# Designing a minibinder for a CopY family regulator

The target is a CopY family transcriptional regulator from Nocardiopsis, possibly a single domain of it.

Target sequence: MAKFGELEAAIMRSVWAGSEPMRVRDVVDDLQRERDIAFNTVQTVMDILFRKGWLKRAKEGRAYRYWAAASQEDYATKLVEEALESAPDQAAVLSRLITQLPEDELSGLRAALNDAKRREGMT

Starting binder: GLTREDIEEIEEMIENASRYLPPEYRFRLVNRLLRKAETPEEKDEVADLGEELYDAQRKAWEASQ

In silico complex, binder last:
Amino acid sequence: MAKFGELEAAIMRSVWAGSEPMRVRDVVDDLQRERDIAFNTVQTVMDILFRKGWLKRAKEGRAYRYWAAASQEDYATKLVEEALESAPDQAAVLSRLITQLPEDELSGLRAALNDAKRREGMT
Amino acid sequence: GLTREDIEEIEEMIENASRYLPPEYRFRLVNRLLRKAETPEEKDEVADLGEELYDAQRKAWEASQ
Repeated sequence: MAKFGELEAAIMRSVWAGSEPMRVRDVVDDLQRERDIAFNTVQTVMDILFRKGWLKRAKEGRAYRYWAAASQEDYATKLVEEALESAPDQAAVLSRLITQLPEDELSGLRAALNDAKRREGMT
Repeated sequence: GLTREDIEEIEEMIENASRYLPPEYRFRLVNRLLRKAETPEEKDEVADLGEELYDAQRKAWEASQ
């Protein structure tokens, strides 16, 4: 299962929002704006995320710099795909989700589908 | 601010990680030093040494299996 616990999710969101690879210290500083959390706790969970394959890292000097192995969108797509695999009727599930979209998201989805059809429907 | 003795304490634990395997040794020391650190440079140094200590503890634990 690709589902994150609350702290794992907060760490991944912090890493995904970063424009550069992040030290544990950088993630701690980001999270401490909103919550009381210890350096050692963040360090342990980041190591767990690395060992699970959700983070990559490289050593620069004494410390590792971490980045996400997949984009946030790739992760969300994976979750949707896994949920759909358990459904008896994937089209029905997707139809229900589309019906629930705000109009601006539905318009964007419509445009993306039209663009994809133009690029690939020529076969 | 951080003293030379503070840095020597965490460096000694790194070098002798097999004697400090319980994570509580690292947790207490790193938290204390982060509270004592006053400048961004001192905080970065403690954070860097804390990561190094984490690796040393893991390696020492793995070697003990």

All structures and changes in binding described here are computed, and none has been checked by experiment.

## Around target F39 and N40

The first design makes A47->I/L49->E in binder helix 3, where A47 rests against target R25 and F39, and L49 against target R62. Predicted affinity falls sharply. No reliable binding pose emerges, so the contacts cannot explain the loss, and the starting design is kept.

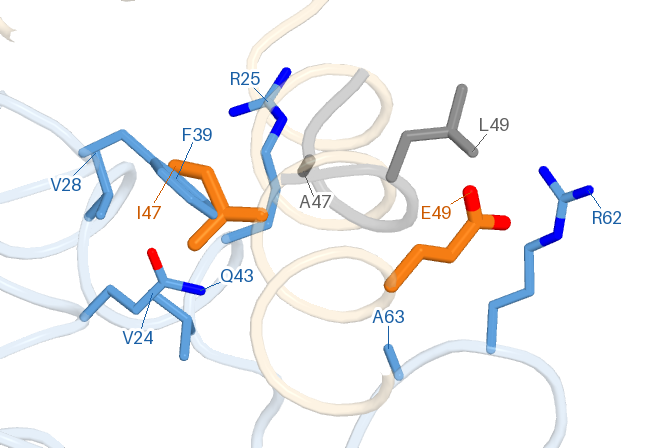
A47->I/L49->E overlaid on the earlier pose near target R25, F39 and R62, with old side chains gray, new ones orange and target residues blue. These views use one predicted model apiece and draw its polar contacts as dashes; only those that persist from model to model count as bonds in the text.

Next comes F27->T/G50->A. F27, in binder helix 2, touches target A38 and N40, with a backbone hydrogen bond to the latter, while G50 in helix 3 has a backbone hydrogen bond to target Q43. Predicted affinity increases, making this the best design so far. Both bonds survive, T27 lets go of A38, and A50 now touches target F39. The added methyl group may fill a small gap beside that ring and steady the helix, though either mutation could be responsible.

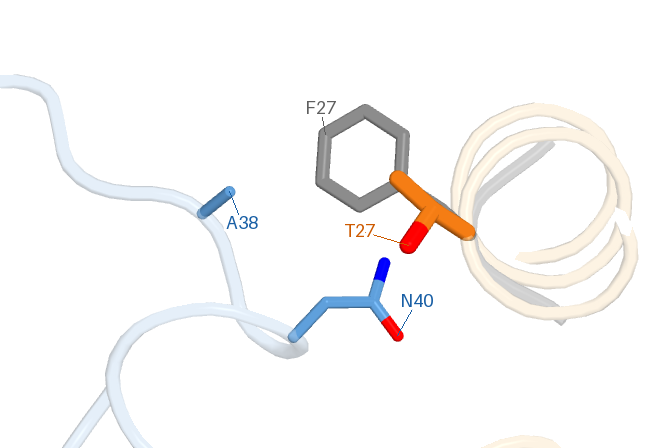
F27->T beside target A38 and N40.

## Along the target helix from N40 to R51

R26->S/K43->Y/Y54->H/R58->E changes both binder helices. R26 hydrogen-bonds to target N40, and K43 grazes target R25. Y54 lies on target Q43, T44 and D47, hydrogen-bonding to D47, while R58 forms a salt bridge with D47 but sits near the positive target R51.

Predicted binding is much weaker. Y43 leans on R25, but S26 has no lasting contact, and H54 loses T44 and the hydrogen bond. E58 pairs with R51 yet lies close to D47, probably exchanging one repulsion for another.

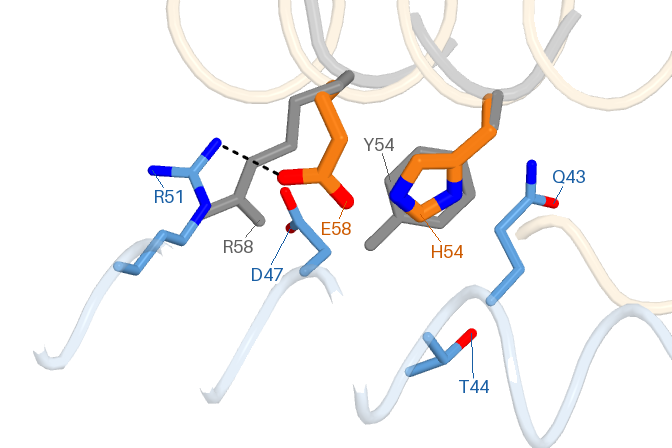
Y54->H and R58->E with target Q43, T44, D47 and R51.

In D44->E/D48->W/A50->N/R58->D, the old binder residues respectively pair with target R25, touch R62, touch F39 and pair with D47. Predicted affinity is far lower, and the binder has no dependable placement. Crowding by the larger N50 or W48 is possible, but no contacts are available to show it.

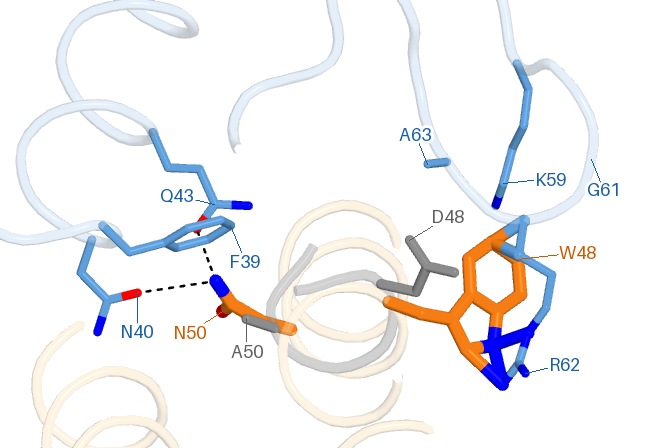
A50->N and D48->W near target F39, Q43 and R62.

## Between target R25 and Y64

The next design is A47->Y/E51->D. Binder A47 touches target R25 and F39, while E51 lies against target V24 and A63 and hydrogen-bonds to the backbone of Y64. Predicted affinity decreases steeply.

Y47 keeps alanine's partners, and D51 keeps the hydrogen bond but loses V24. Binder E11 and E62 gain salt bridges to target R62 and R51, while helix 2 loses contacts with target N40 and F39. Aspartate is one carbon shorter than glutamate, so the binder may have to shift to reach Y64.

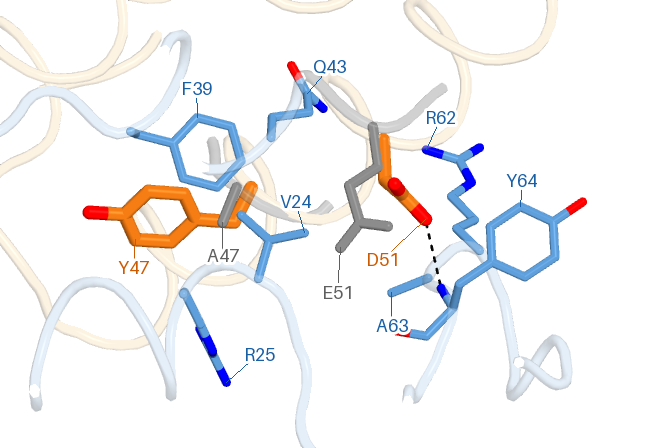
E51->D and A47->Y among target V24, R25, F39, A63 and Y64.

R26->Y/A50->G/Y54->H/D55->E replaces the binder's partners for target N40, F39 and D47, along with D55, which only brushes target K59 and Y64. The result is much weaker predicted binding, with no trustworthy pose. Removing both the methyl at 50 and the hydroxyl at 54 may contribute.

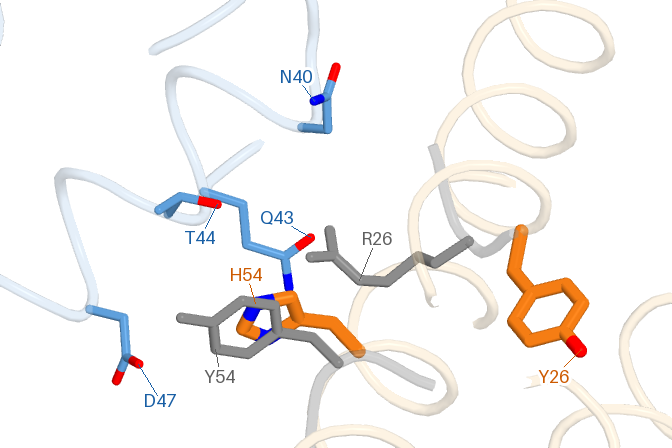
Y54->H and R26->Y with target N40, Q43, T44 and D47.

## Across both binder helices

T27->Q/L34->S/D44->W/R58->D alters helix 2 contacts with target N40 and F39, and helix 3 salt bridges to target R25 and D47. Predicted affinity drops a long way. The complex is too uncertain to interpret, although an acid at binder position 58 could again be repelled by target D47.

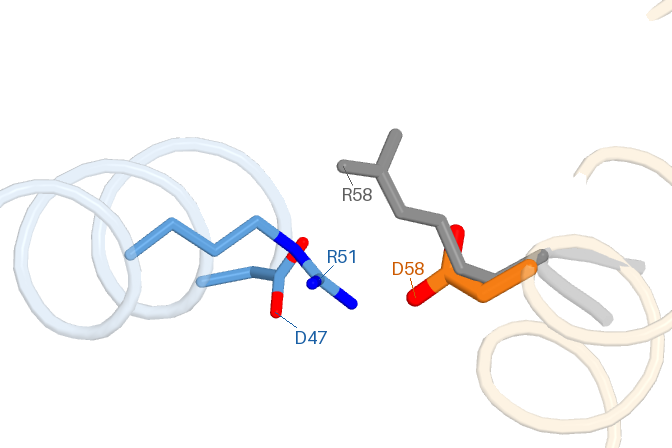
R58->D overlaid on the earlier pose beside target D47 and R51.

With R26->K/D48->R/L49->I/E52->Q, attention moves to binder R26, which bonds to target N40, and to the residues around target R62: D48 touches it, L49 skims it and E52 forms a salt bridge. Predicted binding is far weaker, and no convincing pose is found. Removing acids and adding an arginine beside a target arginine is plausibly costly.

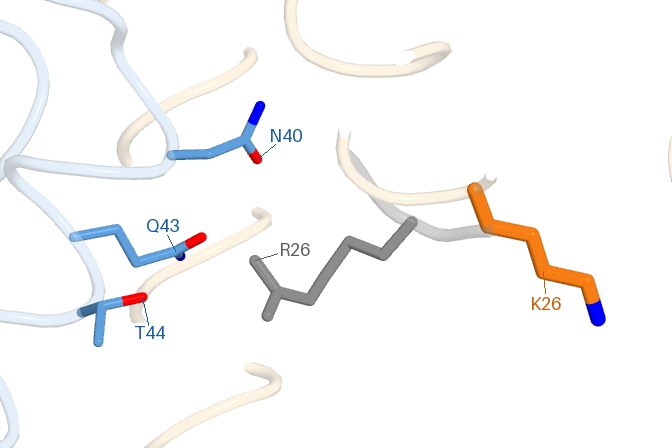
R26->K overlaid on the earlier pose near target N40, Q43 and T44.

The following design combines T27->D/A47->Y/A50->G/D55->E. Binder T27 contacts target N40, A47 and A50 both meet target F39, and D55 lies at the edge of target K59 and Y64. Predicted affinity is much lower. Without a settled pose, the loss cannot be traced to any one mutation.

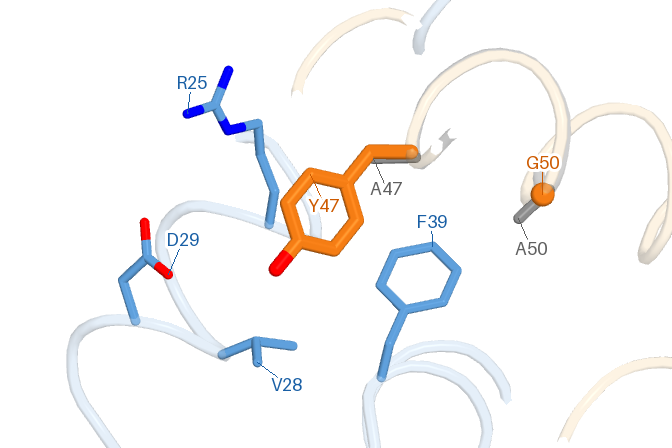
A47->Y and A50->G near target R25, V28, D29 and F39.

## The charged face of binder helix 3

D44->N/L49->D/E51->L/R58->D replaces the binder's salt bridges to target R25 and D47, a faint touch on target R62, and the hydrogen bond to the target Y64 backbone. Predicted affinity decreases greatly, and the binder's position is unresolved. Leucine's side chain cannot hydrogen-bond as E51 does, which may be part of the reason.

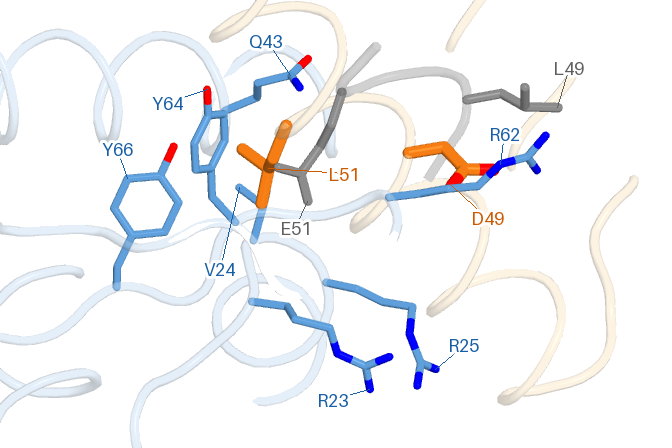
E51->L and L49->D overlaid on the earlier pose near target V24, R25, R62 and Y64.

D44->R/A50->K puts positive charges where the binder pairs with target R25 and rests on target F39. Predicted binding becomes much weaker, with no credible pose. R44 would probably repel R25, and lysine may be too long and polar for alanine's place.

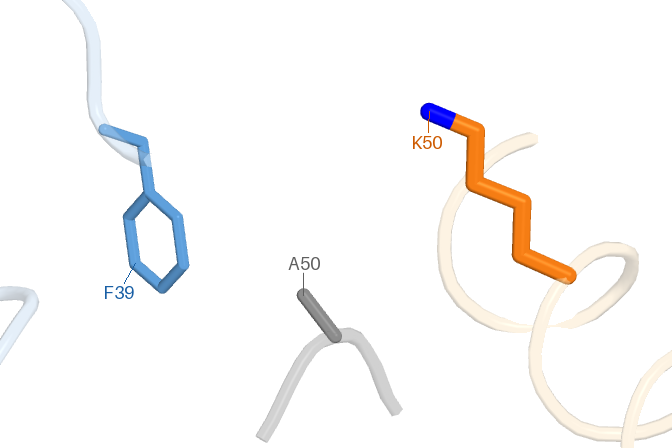
A50->K overlaid on the earlier pose beside target F39.

In D44->Y/R58->Y, tyrosines replace the binder residues that form salt bridges with target R25 and D47. Predicted affinity is higher, and this becomes the best design so far.

Y44 lies against R25 with a backbone hydrogen bond, and binder D48 takes over the salt bridge. Y58 rests on target R51. Elsewhere, binder E11 pairs with target R62 and D55 settles against target Y64, while R26 loses its bond to target N40. A neutral ring at 58 may suit a spot flanked by opposite charges, since arginine there faces R51 and an acid faces D47. The individual effects of the tyrosines remain unknown.

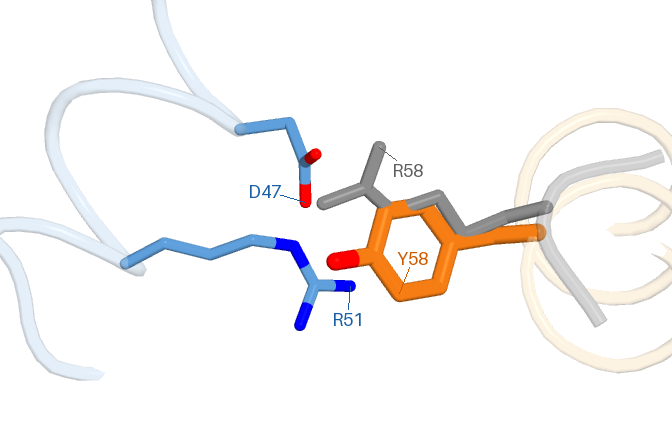
R58->Y beside target D47 and R51.

## The flanks at target R25, R51 and K59

Starting from that binder, E11->Q/A47->Y/D55->E/Y58->R changes a helix 1 salt bridge to target R62, the contact with target R25 and F39, a hydrogen bond to target Y64, and the ring on target R51. Predicted affinity is far lower, and no clear pose forms. Losing the acid at 11 or returning a positive charge beside R51 could contribute.

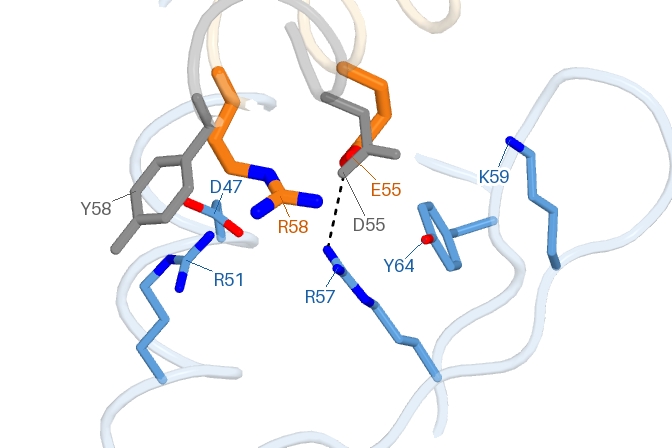
D55->E and Y58->R near target D47, R51, K59 and Y64.

Next is T27->H/Y44->D/A50->G/Y54->H, at binder residues that touch target N40, R25, F39 and the Q43, T44 and D47 patch, respectively. Predicted affinity falls substantially. H27 keeps its N40 contacts, and D44 pairs with target R23 and R25 as binder D48 releases R25. G50 loses F39, although binder V30 gains it, and H54 again gives up T44 and the bond to D47. The smaller side chains at 50 and 54 are plausible causes.

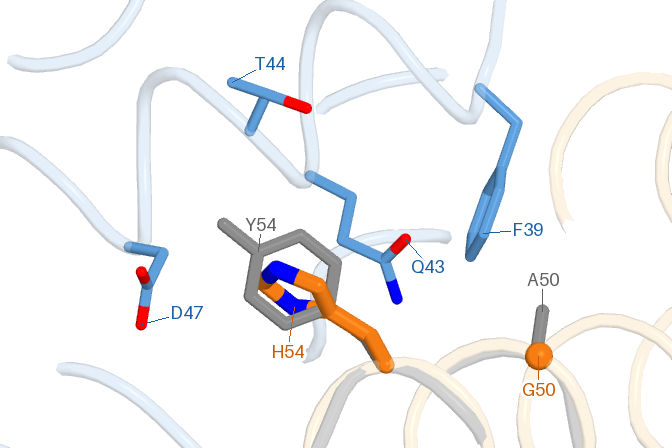
Y54->H and A50->G with target F39, Q43, T44 and D47.

N31->D/Y44->D/A47->Y/D55->E follows. Binder N31 hydrogen-bonds to target N40, Y44 lies on target R25, A47 touches R25 and F39, and D55 bonds to target Y64. Predicted binding is stronger, so these mutations join the best design so far.

D44 pairs with R25, and Y47 rests on R25 and F39. E55 keeps the Y64 bond and adds a salt bridge to target K59, probably through its longer reach. D31 only grazes target A38 and F39. On the binder, E45 replaces E11 as a partner for target R62, and V30 replaces L34 against F39. A47->Y and D55->E also appeared together in designs with much lower predicted affinity, so their value seems to depend on the other residues present.

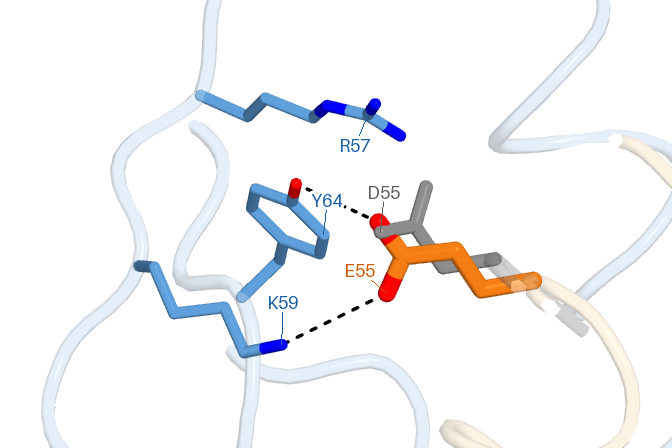
D55->E near target R57, K59 and Y64.

E45->T/Y47->R changes the binder's new salt bridge to target R62 and its ring against target R25 and F39. Predicted affinity decreases. T45 makes no persistent contact, and binder D48 also loses its salt bridge to R62. R47 keeps tyrosine's partners, while helix 2 rearranges its contacts with target N40 and F39. Less negative charge facing the target's arginines is a likely reason.

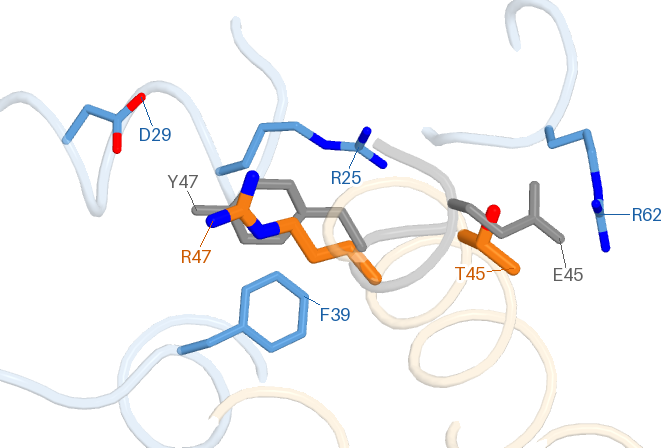
Y47->R and E45->T with target R25, D29, F39 and R62.

In R26->P/Y47->L/L49->Y/E51->Y, binder R26 starts out bonded to target N40, Y47 against R25 and F39, and L49 just touching R62. E51 pairs with target R25, touches F39 and A63, and bonds to the Y64 backbone. Predicted binding is far weaker, with no reliable pose. Proline may disturb helix 2, and tyrosine lacks the charge of E51, but neither effect is isolated.

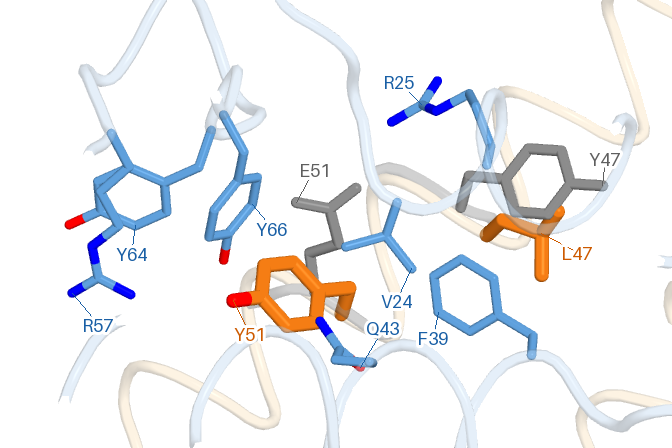
E51->Y and Y47->L overlaid on the earlier pose near target V24, R25, F39 and Y64.

## The whole interface

The best design overall carries F27->T/N31->D/A47->Y/G50->A/D55->E/R58->Y, with position 44 back to aspartate. Its interface is confidently modelled, and its predicted affinity is much higher than the starting binder's.

Final binder: GLTREDIEEIEEMIENASRYLPPEYRTRLVDRLLRKAETPEEKDEVYDLAEELYEAQYKAWEASQ

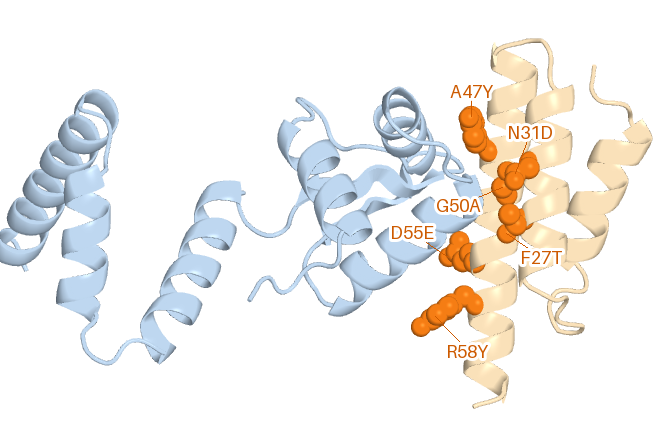
The final complex, with the target pale blue, the binder pale orange and side chains that differ from the start as orange spheres.

Every design changed several residues, so preferences at single positions are inferences. The predictions favor an acidic helix 3, with binder D44, E45, D48 and E52 facing target R25 and R62, and E55 reaching target K59 and Y64. Binder E51 appears central, since every design that replaces it has far lower predicted affinity.

Around target F39, the predictions favor nonpolar contact from binder V30, a small A50 and, in the right setting, Y47. Target N40 takes hydrogen bonds from binder R26 and T27. Tyrosine suits binder position 54, across target Q43, T44 and D47, and position 58, against target R51.

The predictions disfavor positive charges at binder positions 44, 47 and 48, glycine or larger polar residues at 50, histidine at 54, and acids at 58 beside target D47.